Side-chain replacements in a minibinder against NADH-quinone oxidoreductase subunit C

The site on NADH-quinone oxidoreductase subunit C from an Acidobacteriota bacterium posed a mixed chemical problem: a binder had to cover nonpolar side chains on strands, helices and loops while accommodating nearby charges and exposed backbone. The starting design, a 90-residue minibinder, approached it with two helices. All structures and effects on binding were computed, not measured.

Target sequence: MTPREIEALLKERFGDRIPESRLDGLCSWSLVDPAAILEVARFVHDDEKLKMDHLELLGGVDYKDRIEVVYVVNSLTYHHRYTLKCRLPRDNPRIRTVESVWKVANWHEREAYDMFGIIFEGHSDLRRILCPDDWEGYPLRKDYTFPGKYHDMPV

Starting design: QREEYVRFILLEFAREINQFASNEEEIDEDERIEAQIYYMEFSRELFKMLEKGYSIDEAFDALQEFAKNKGAKDKAMKRIMKALKRLLHH

Predicted structure:
Amino acid sequence: MTPREIEALLKERFGDRIPESRLDGLCSWSLVDPAAILEVARFVHDDEKLKMDHLELLGGVDYKDRIEVVYVVNSLTYHHRYTLKCRLPRDNPRIRTVESVWKVANWHEREAYDMFGIIFEGHSDLRRILCPDDWEGYPLRKDYTFPGKYHDMPV
Amino acid sequence: QREEYVRFILLEFAREINQFASNEEEIDEDERIEAQIYYMEFSRELFKMLEKGYSIDEAFDALQEFAKNKGAKDKAMKRIMKALKRLLHH
Repeated sequence: MTPREIEALLKERFGDRIPESRLDGLCSWSLVDPAAILEVARFVHDDEKLKMDHLELLGGVDYKDRIEVVYVVNSLTYHHRYTLKCRLPRDNPRIRTVESVWKVANWHEREAYDMFGIIFEGHSDLRRILCPDDWEGYPLRKDYTFPGKYHDMPV
Repeated sequence: QREEYVRFILLEFAREINQFASNEEEIDEDERIEAQIYYMEFSRELFKMLEKGYSIDEAFDALQEFAKNKGAKDKAMKRIMKALKRLLHH
């Protein structure tokens, strides 16, 4: 399926919850209303024409005025690839977990929480995975300043 | 203890990716996504090897081979390899 065909299916099924797309690059993507992400994830995974059974990336991006969650999905059957993006406010970014759709999302969501402070609602075990439990702040936010040391180790 | 050291190493990789992404010029979104994918794959493989009982040095040696086999040519992979060289000189 081409990126245009994938975008058309998303718009057909979800309408206004897919407000914007960009199809003219290596990463063809659509914005998804964050409230619909679990429904959209289930659809791209389960639909017989899409079969997006592989999650390549779930990660955060800090644009200073907002945080985005990026989902790169592909089909191991059809070898097509698509990107979903959700825009969240920087203060108290919250979005529904998709770990029920792709089990690997459990780990990726913990990393995004750890690095950016994104709360994945309904996650079975949302806790830090890279930073120690007592680490302060979210290291991949653009305004974050690393401490000089952690437990006598240079950082 | 060993797990904490690995997390510190991966935090160092996250720091390198963050500095790369935060440089004065906006990088291409495609390059940023590919860098994040490589970092995620690298992190996942590292934890798998450590769970299997590999030493940290053995894991990094194998992951250098993983990076070569991916054929990565972008700035993100160069940063990962630079960080590996620095960590291995400990």

Variant A14L/I33M was predicted to improve binding. In binder helix 1, Ala14 had touched the target's Leu140, whereas leucine reached Met115, Pro139 and Phe146. In helix 2, Ile33 had rested on the target's Cys27, whereas methionine lay against Val61, Val70 and Lys85. Both probably covered more nonpolar surface, though their contributions were not separated. Both were carried forward.

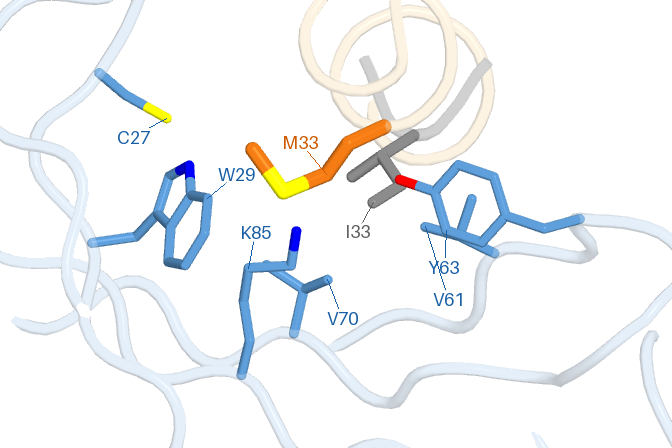
I33M near target Val61, Val70 and Lys85, with the old side chain (overlaid on the new pose) gray, the new one orange and target residues blue. Only one of the repeated predictions is pictured each time, with dashes for its possible hydrogen bonds; only those that persist from model to model count as bonds in the text.

Introduced into the best design so far, R7E/Q36K greatly weakened predicted binding. Binder Arg7 had contacted the target's Pro132, and Gln36 its Val61 and Phe116. The variant could not be docked reliably, so no new contacts could be read. A lysine charge beside nonpolar residues may have been costly, but the charge reversal at position 7 could equally have been responsible. Neither was kept.

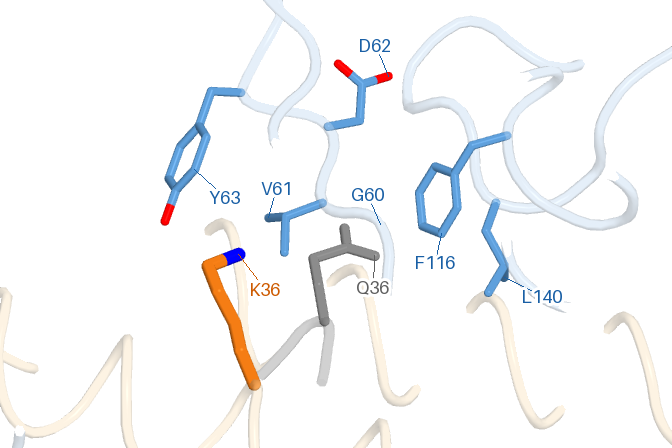
Q36K with target Val61, Asp62 and Phe116.

Variant A21Q/E41M was scored as affinity-enhancing in the prediction. Binder Ala21 had only grazed the target's Lys142, while the longer glutamine hydrogen-bonded to the backbone of Leu140. Binder Met41 kept the contact that glutamate had made with target Leu57, plausibly suiting that hydrocarbon better than a carboxylate did. The pair was retained.

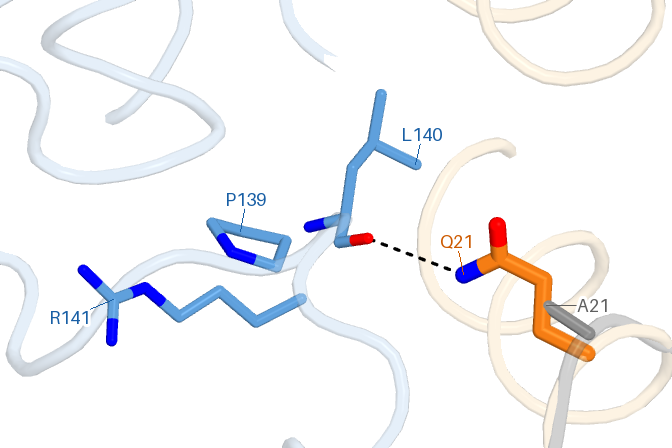
A21Q with target Pro139, Leu140 and Arg141.

The L14A/H90Q pair left predicted binding about the same. Alanine gave up most of binder Leu14's packing against target Met115, Pro139, Leu140 and Phe146, and position 90 made no lasting contact in either form. New contacts from binder Leu11, Ile17 and Asn18 may have compensated, suggesting that bulk at position 14 was dispensable. The best design so far was unchanged.

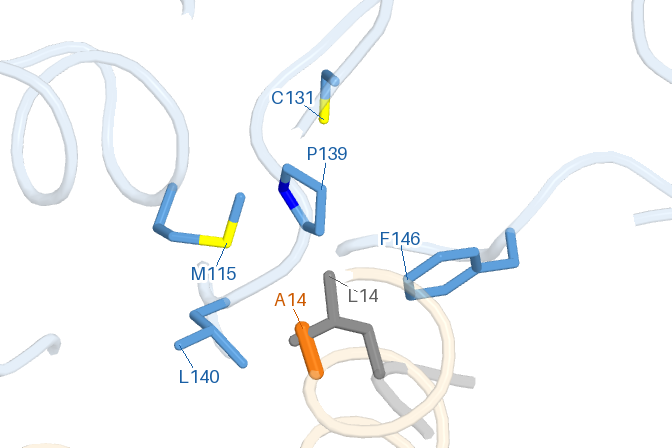
L14A with target Met115, Pro139, Leu140 and Phe146.

Placed in the binder's interhelical loop, E24V loosened modelled binding. Glu24 had brushed the target's Lys142, and valine made no persistent contact. Binder Gln21 also lost its hydrogen bond to target Leu140. So faint an original contact explained little, although weaker charge attraction or an altered loop shape was possible. Glutamate stayed.

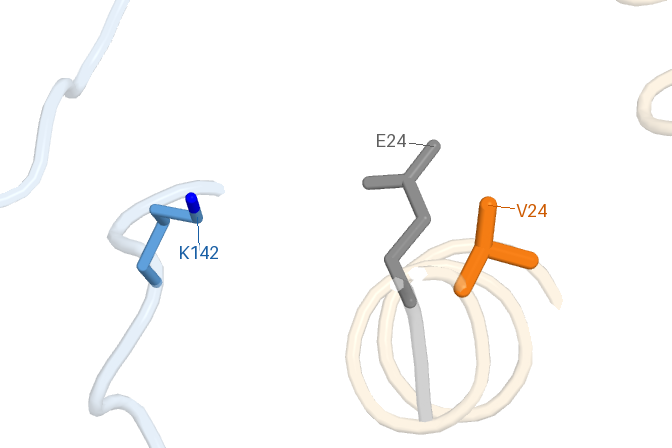
E24V with target Lys142.

Variant R15K/E29R was predicted to lower affinity. Binder Lys15 preserved arginine's contact with target Phe146 and added contacts with Val155. Binder Arg29 still met target Tyr63, but it put a positive charge beside Arg66, with which glutamate had formed a salt bridge. Repulsion was the likelier cause, though it was not tested alone. Both were discarded.

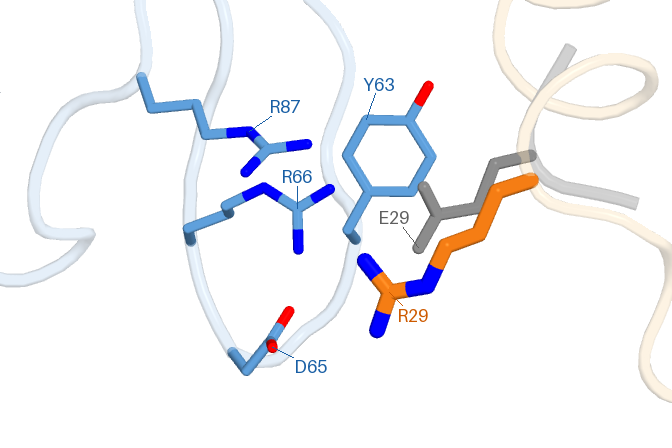
E29R with target Tyr63 and Arg66.

The single replacement E34F improved predicted binding. Glu34, in binder helix 2, had scarcely reached the target's Leu26, whereas phenylalanine lay against both Leu26 and Cys27. No other contacts changed, so the gain probably came from the ring covering this nonpolar loop. Phe34 was carried forward.

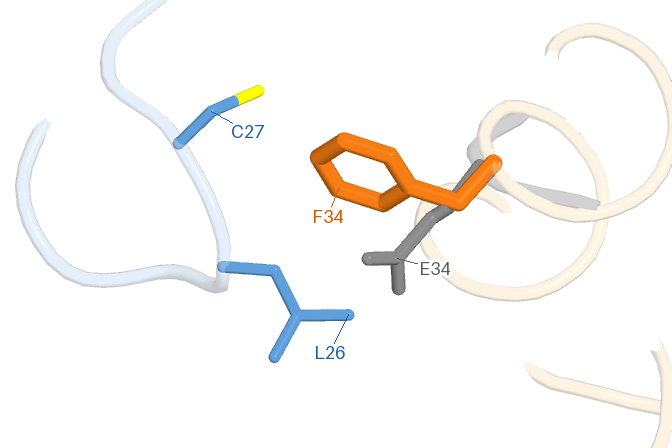
E34F with target Leu26 and Cys27.

Added to the best design so far, E12K/M40Q tightened modelled binding. Binder Glu12 had lacked a stable partner, and lysine only skimmed the target's Pro154 and Val155. Binder Met40 had lain on target Glu111 and Met115. Glutamine instead contacted Gly59, Phe116 and Leu140 and hydrogen-bonded to the Gly60 backbone. An amide plausibly suited this exposed strand, though Lys12 may have contributed. Both were kept.

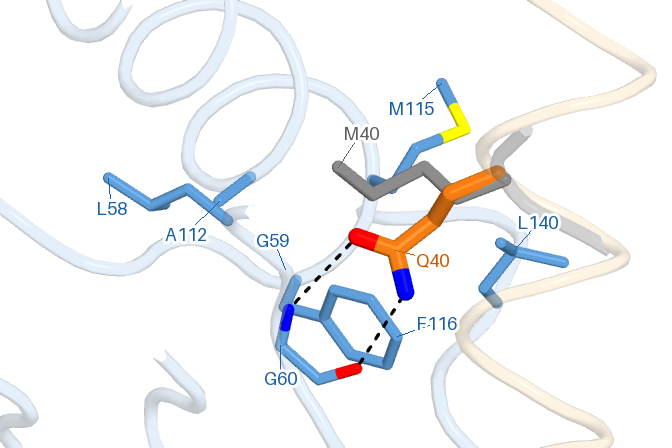
M40Q with target Gly59, Gly60, Met115, Phe116 and Leu140.

Variant M33S was predicted to lower affinity sharply. Binder Ser33 hydrogen-bonded to the target's Tyr63 and Lys85 but gave up methionine's packing on Val61, Val70 and Lys85. New salt bridges also formed nearby, yet these polar gains evidently could not replace nonpolar burial. Methionine stayed.

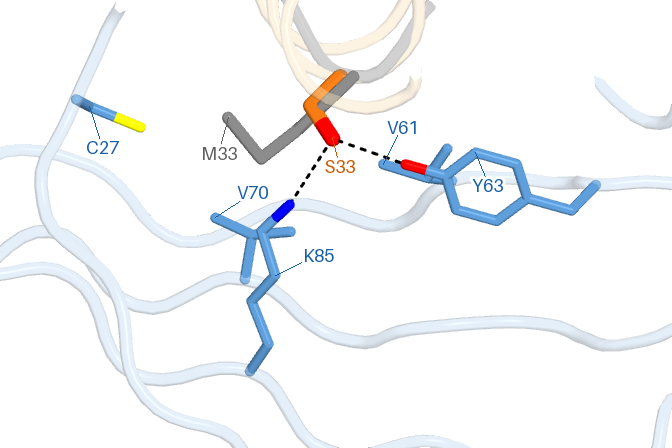
M33S with target Val61, Tyr63, Val70 and Lys85.

The L10T/R44A pair had little effect on predicted binding. Binder Thr10 touched target Leu130 as leucine had. Binder Ala44 still touched target Glu111 but lost arginine's salt bridge to it and the hydrogen bond to His108. Those links appeared expendable, or were offset by new backbone hydrogen bonds from binder Arg7 and Gln40. The pair was not adopted.

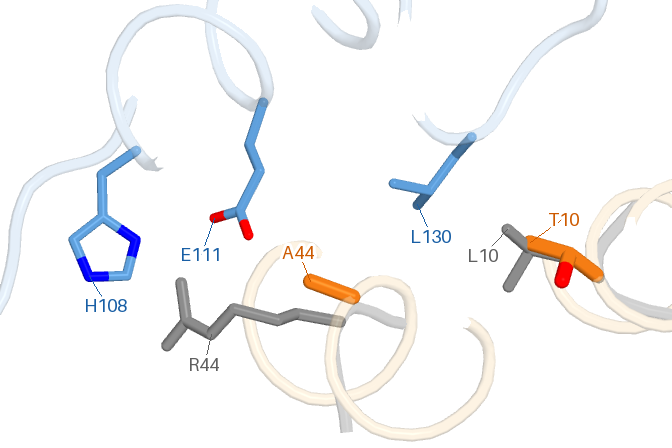
L10T/R44A with target His108, Glu111 and Leu130.

Built into the best design so far, S22K/R32E strengthened modelled binding. Binder Ser22 had made no lasting contact, whereas lysine hydrogen-bonded to target Thr145 and the Tyr144 backbone. Binder Arg32 had sat near the like-charged target Lys142. Glutamate formed a salt bridge there, keeping contact with Tyr63 but not Val61. Either replacement could have helped, and both were retained.

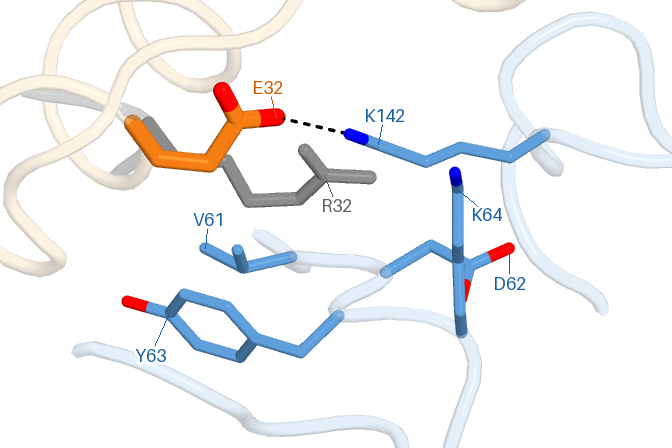
R32E with target Val61, Tyr63 and Lys142.

Variant R15L/Q36M was predicted to reduce affinity greatly. Binder Leu15 touched target Phe146 and Val155 but could not make arginine's hydrogen bonds to the Pro147 and Val155 backbone. Binder Met36 added contacts with target Phe116 and Lys142 but lost glutamine's bond to the Asp62 backbone. Both replacements probably left backbone groups unsatisfied, and neither was kept.

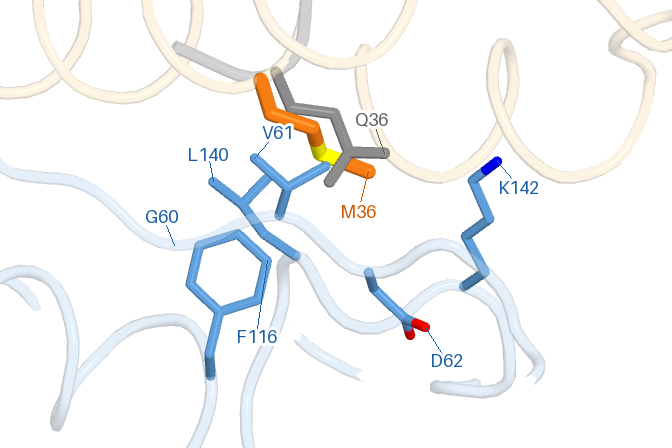
Q36M with target Val61, Asp62, Phe116 and Lys142.

The reversion M33I worsened predicted binding. Of methionine's target partners, Val61, Val70 and Lys85, isoleucine kept only Val70, and binder Gln36 lost its bond to target Asp62. Together with the serine result, this suggested that the position needed flexible reach as well as hydrophobicity. Met33 remained.

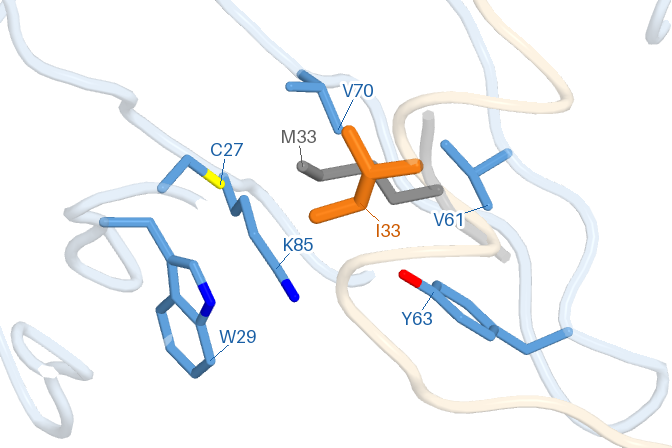
M33I with target Val61, Val70 and Lys85.

Applied to the best design so far, Q36M/S43M loosened modelled binding. Binder Met43 contacted target Met115 and Leu130, where serine had only grazed Leu130. Binder Met36 touched target Val61 and Leu140 but again lacked the Asp62 hydrogen bond. Binder Arg7 also lost its hold on target Ile129 and Leu130, perhaps through crowding by Met43. The pair was dropped.

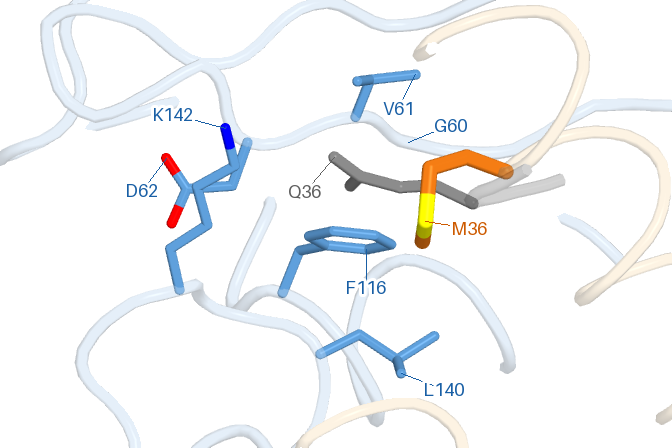
Q36M with target Val61, Asp62 and Leu140.

Variant Q36M/R44E was predicted to lower affinity. Binder Met36 touched target Val61, Phe116 and Lys142, without glutamine's bond to Asp62. Binder Glu44 hydrogen-bonded to target Trp107 and His108 but turned the salt bridge with Glu111 into a like-charge encounter. Every Met36 variant had fared worse, which implicated the lost amide, although that replacement was never tested alone. Neither was kept.

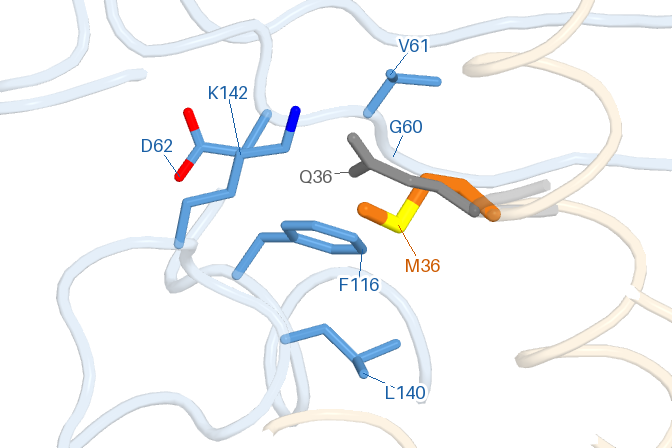
Q36M with target Asp62, Phe116 and Lys142.

The best design overall carried E12K/A14L/A21Q/S22K/R32E/I33M/F34 in place of Glu34, together with M40Q/E41M. It was predicted to bind far better than the starting design, and its interface was modelled with confidence.

Final design: QREEYVRFILLKFLREINQFQKNEEEIDEDEEMFAQIYYQMFSRELFKMLEKGYSIDEAFDALQEFAKNKGAKDKAMKRIMKALKRLLHH

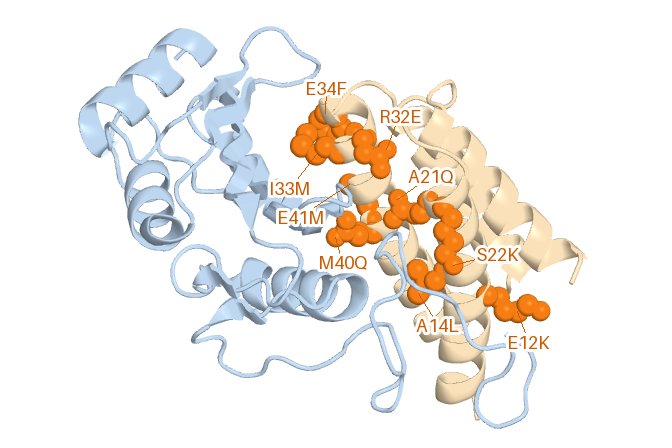
The final complex, with the target pale blue, the binder pale orange and side chains differing from the start as orange spheres.

The predictions favored nonpolar packing in binder helix 2, most clearly a long, flexible methionine at 33 over target Val61, Val70 and Lys85, and phenylalanine at 34 over Leu26 and Cys27. With support only from paired replacements, they favored hydrogen-bonding side chains facing target backbone (binder Arg15, Gln21, Lys22, Gln36 and Gln40), methionine at 41 against target Leu57, and binder glutamates at 29 and 32 opposite target Arg66 and Lys142. Binder positions 10, 14 and 44 appeared to tolerate smaller residues. The predictions disfavored serine or isoleucine at 33, valine in place of the loop's Glu24, and variants that set like charges together or traded backbone hydrogen bonds at 15 and 36 for nonpolar contact.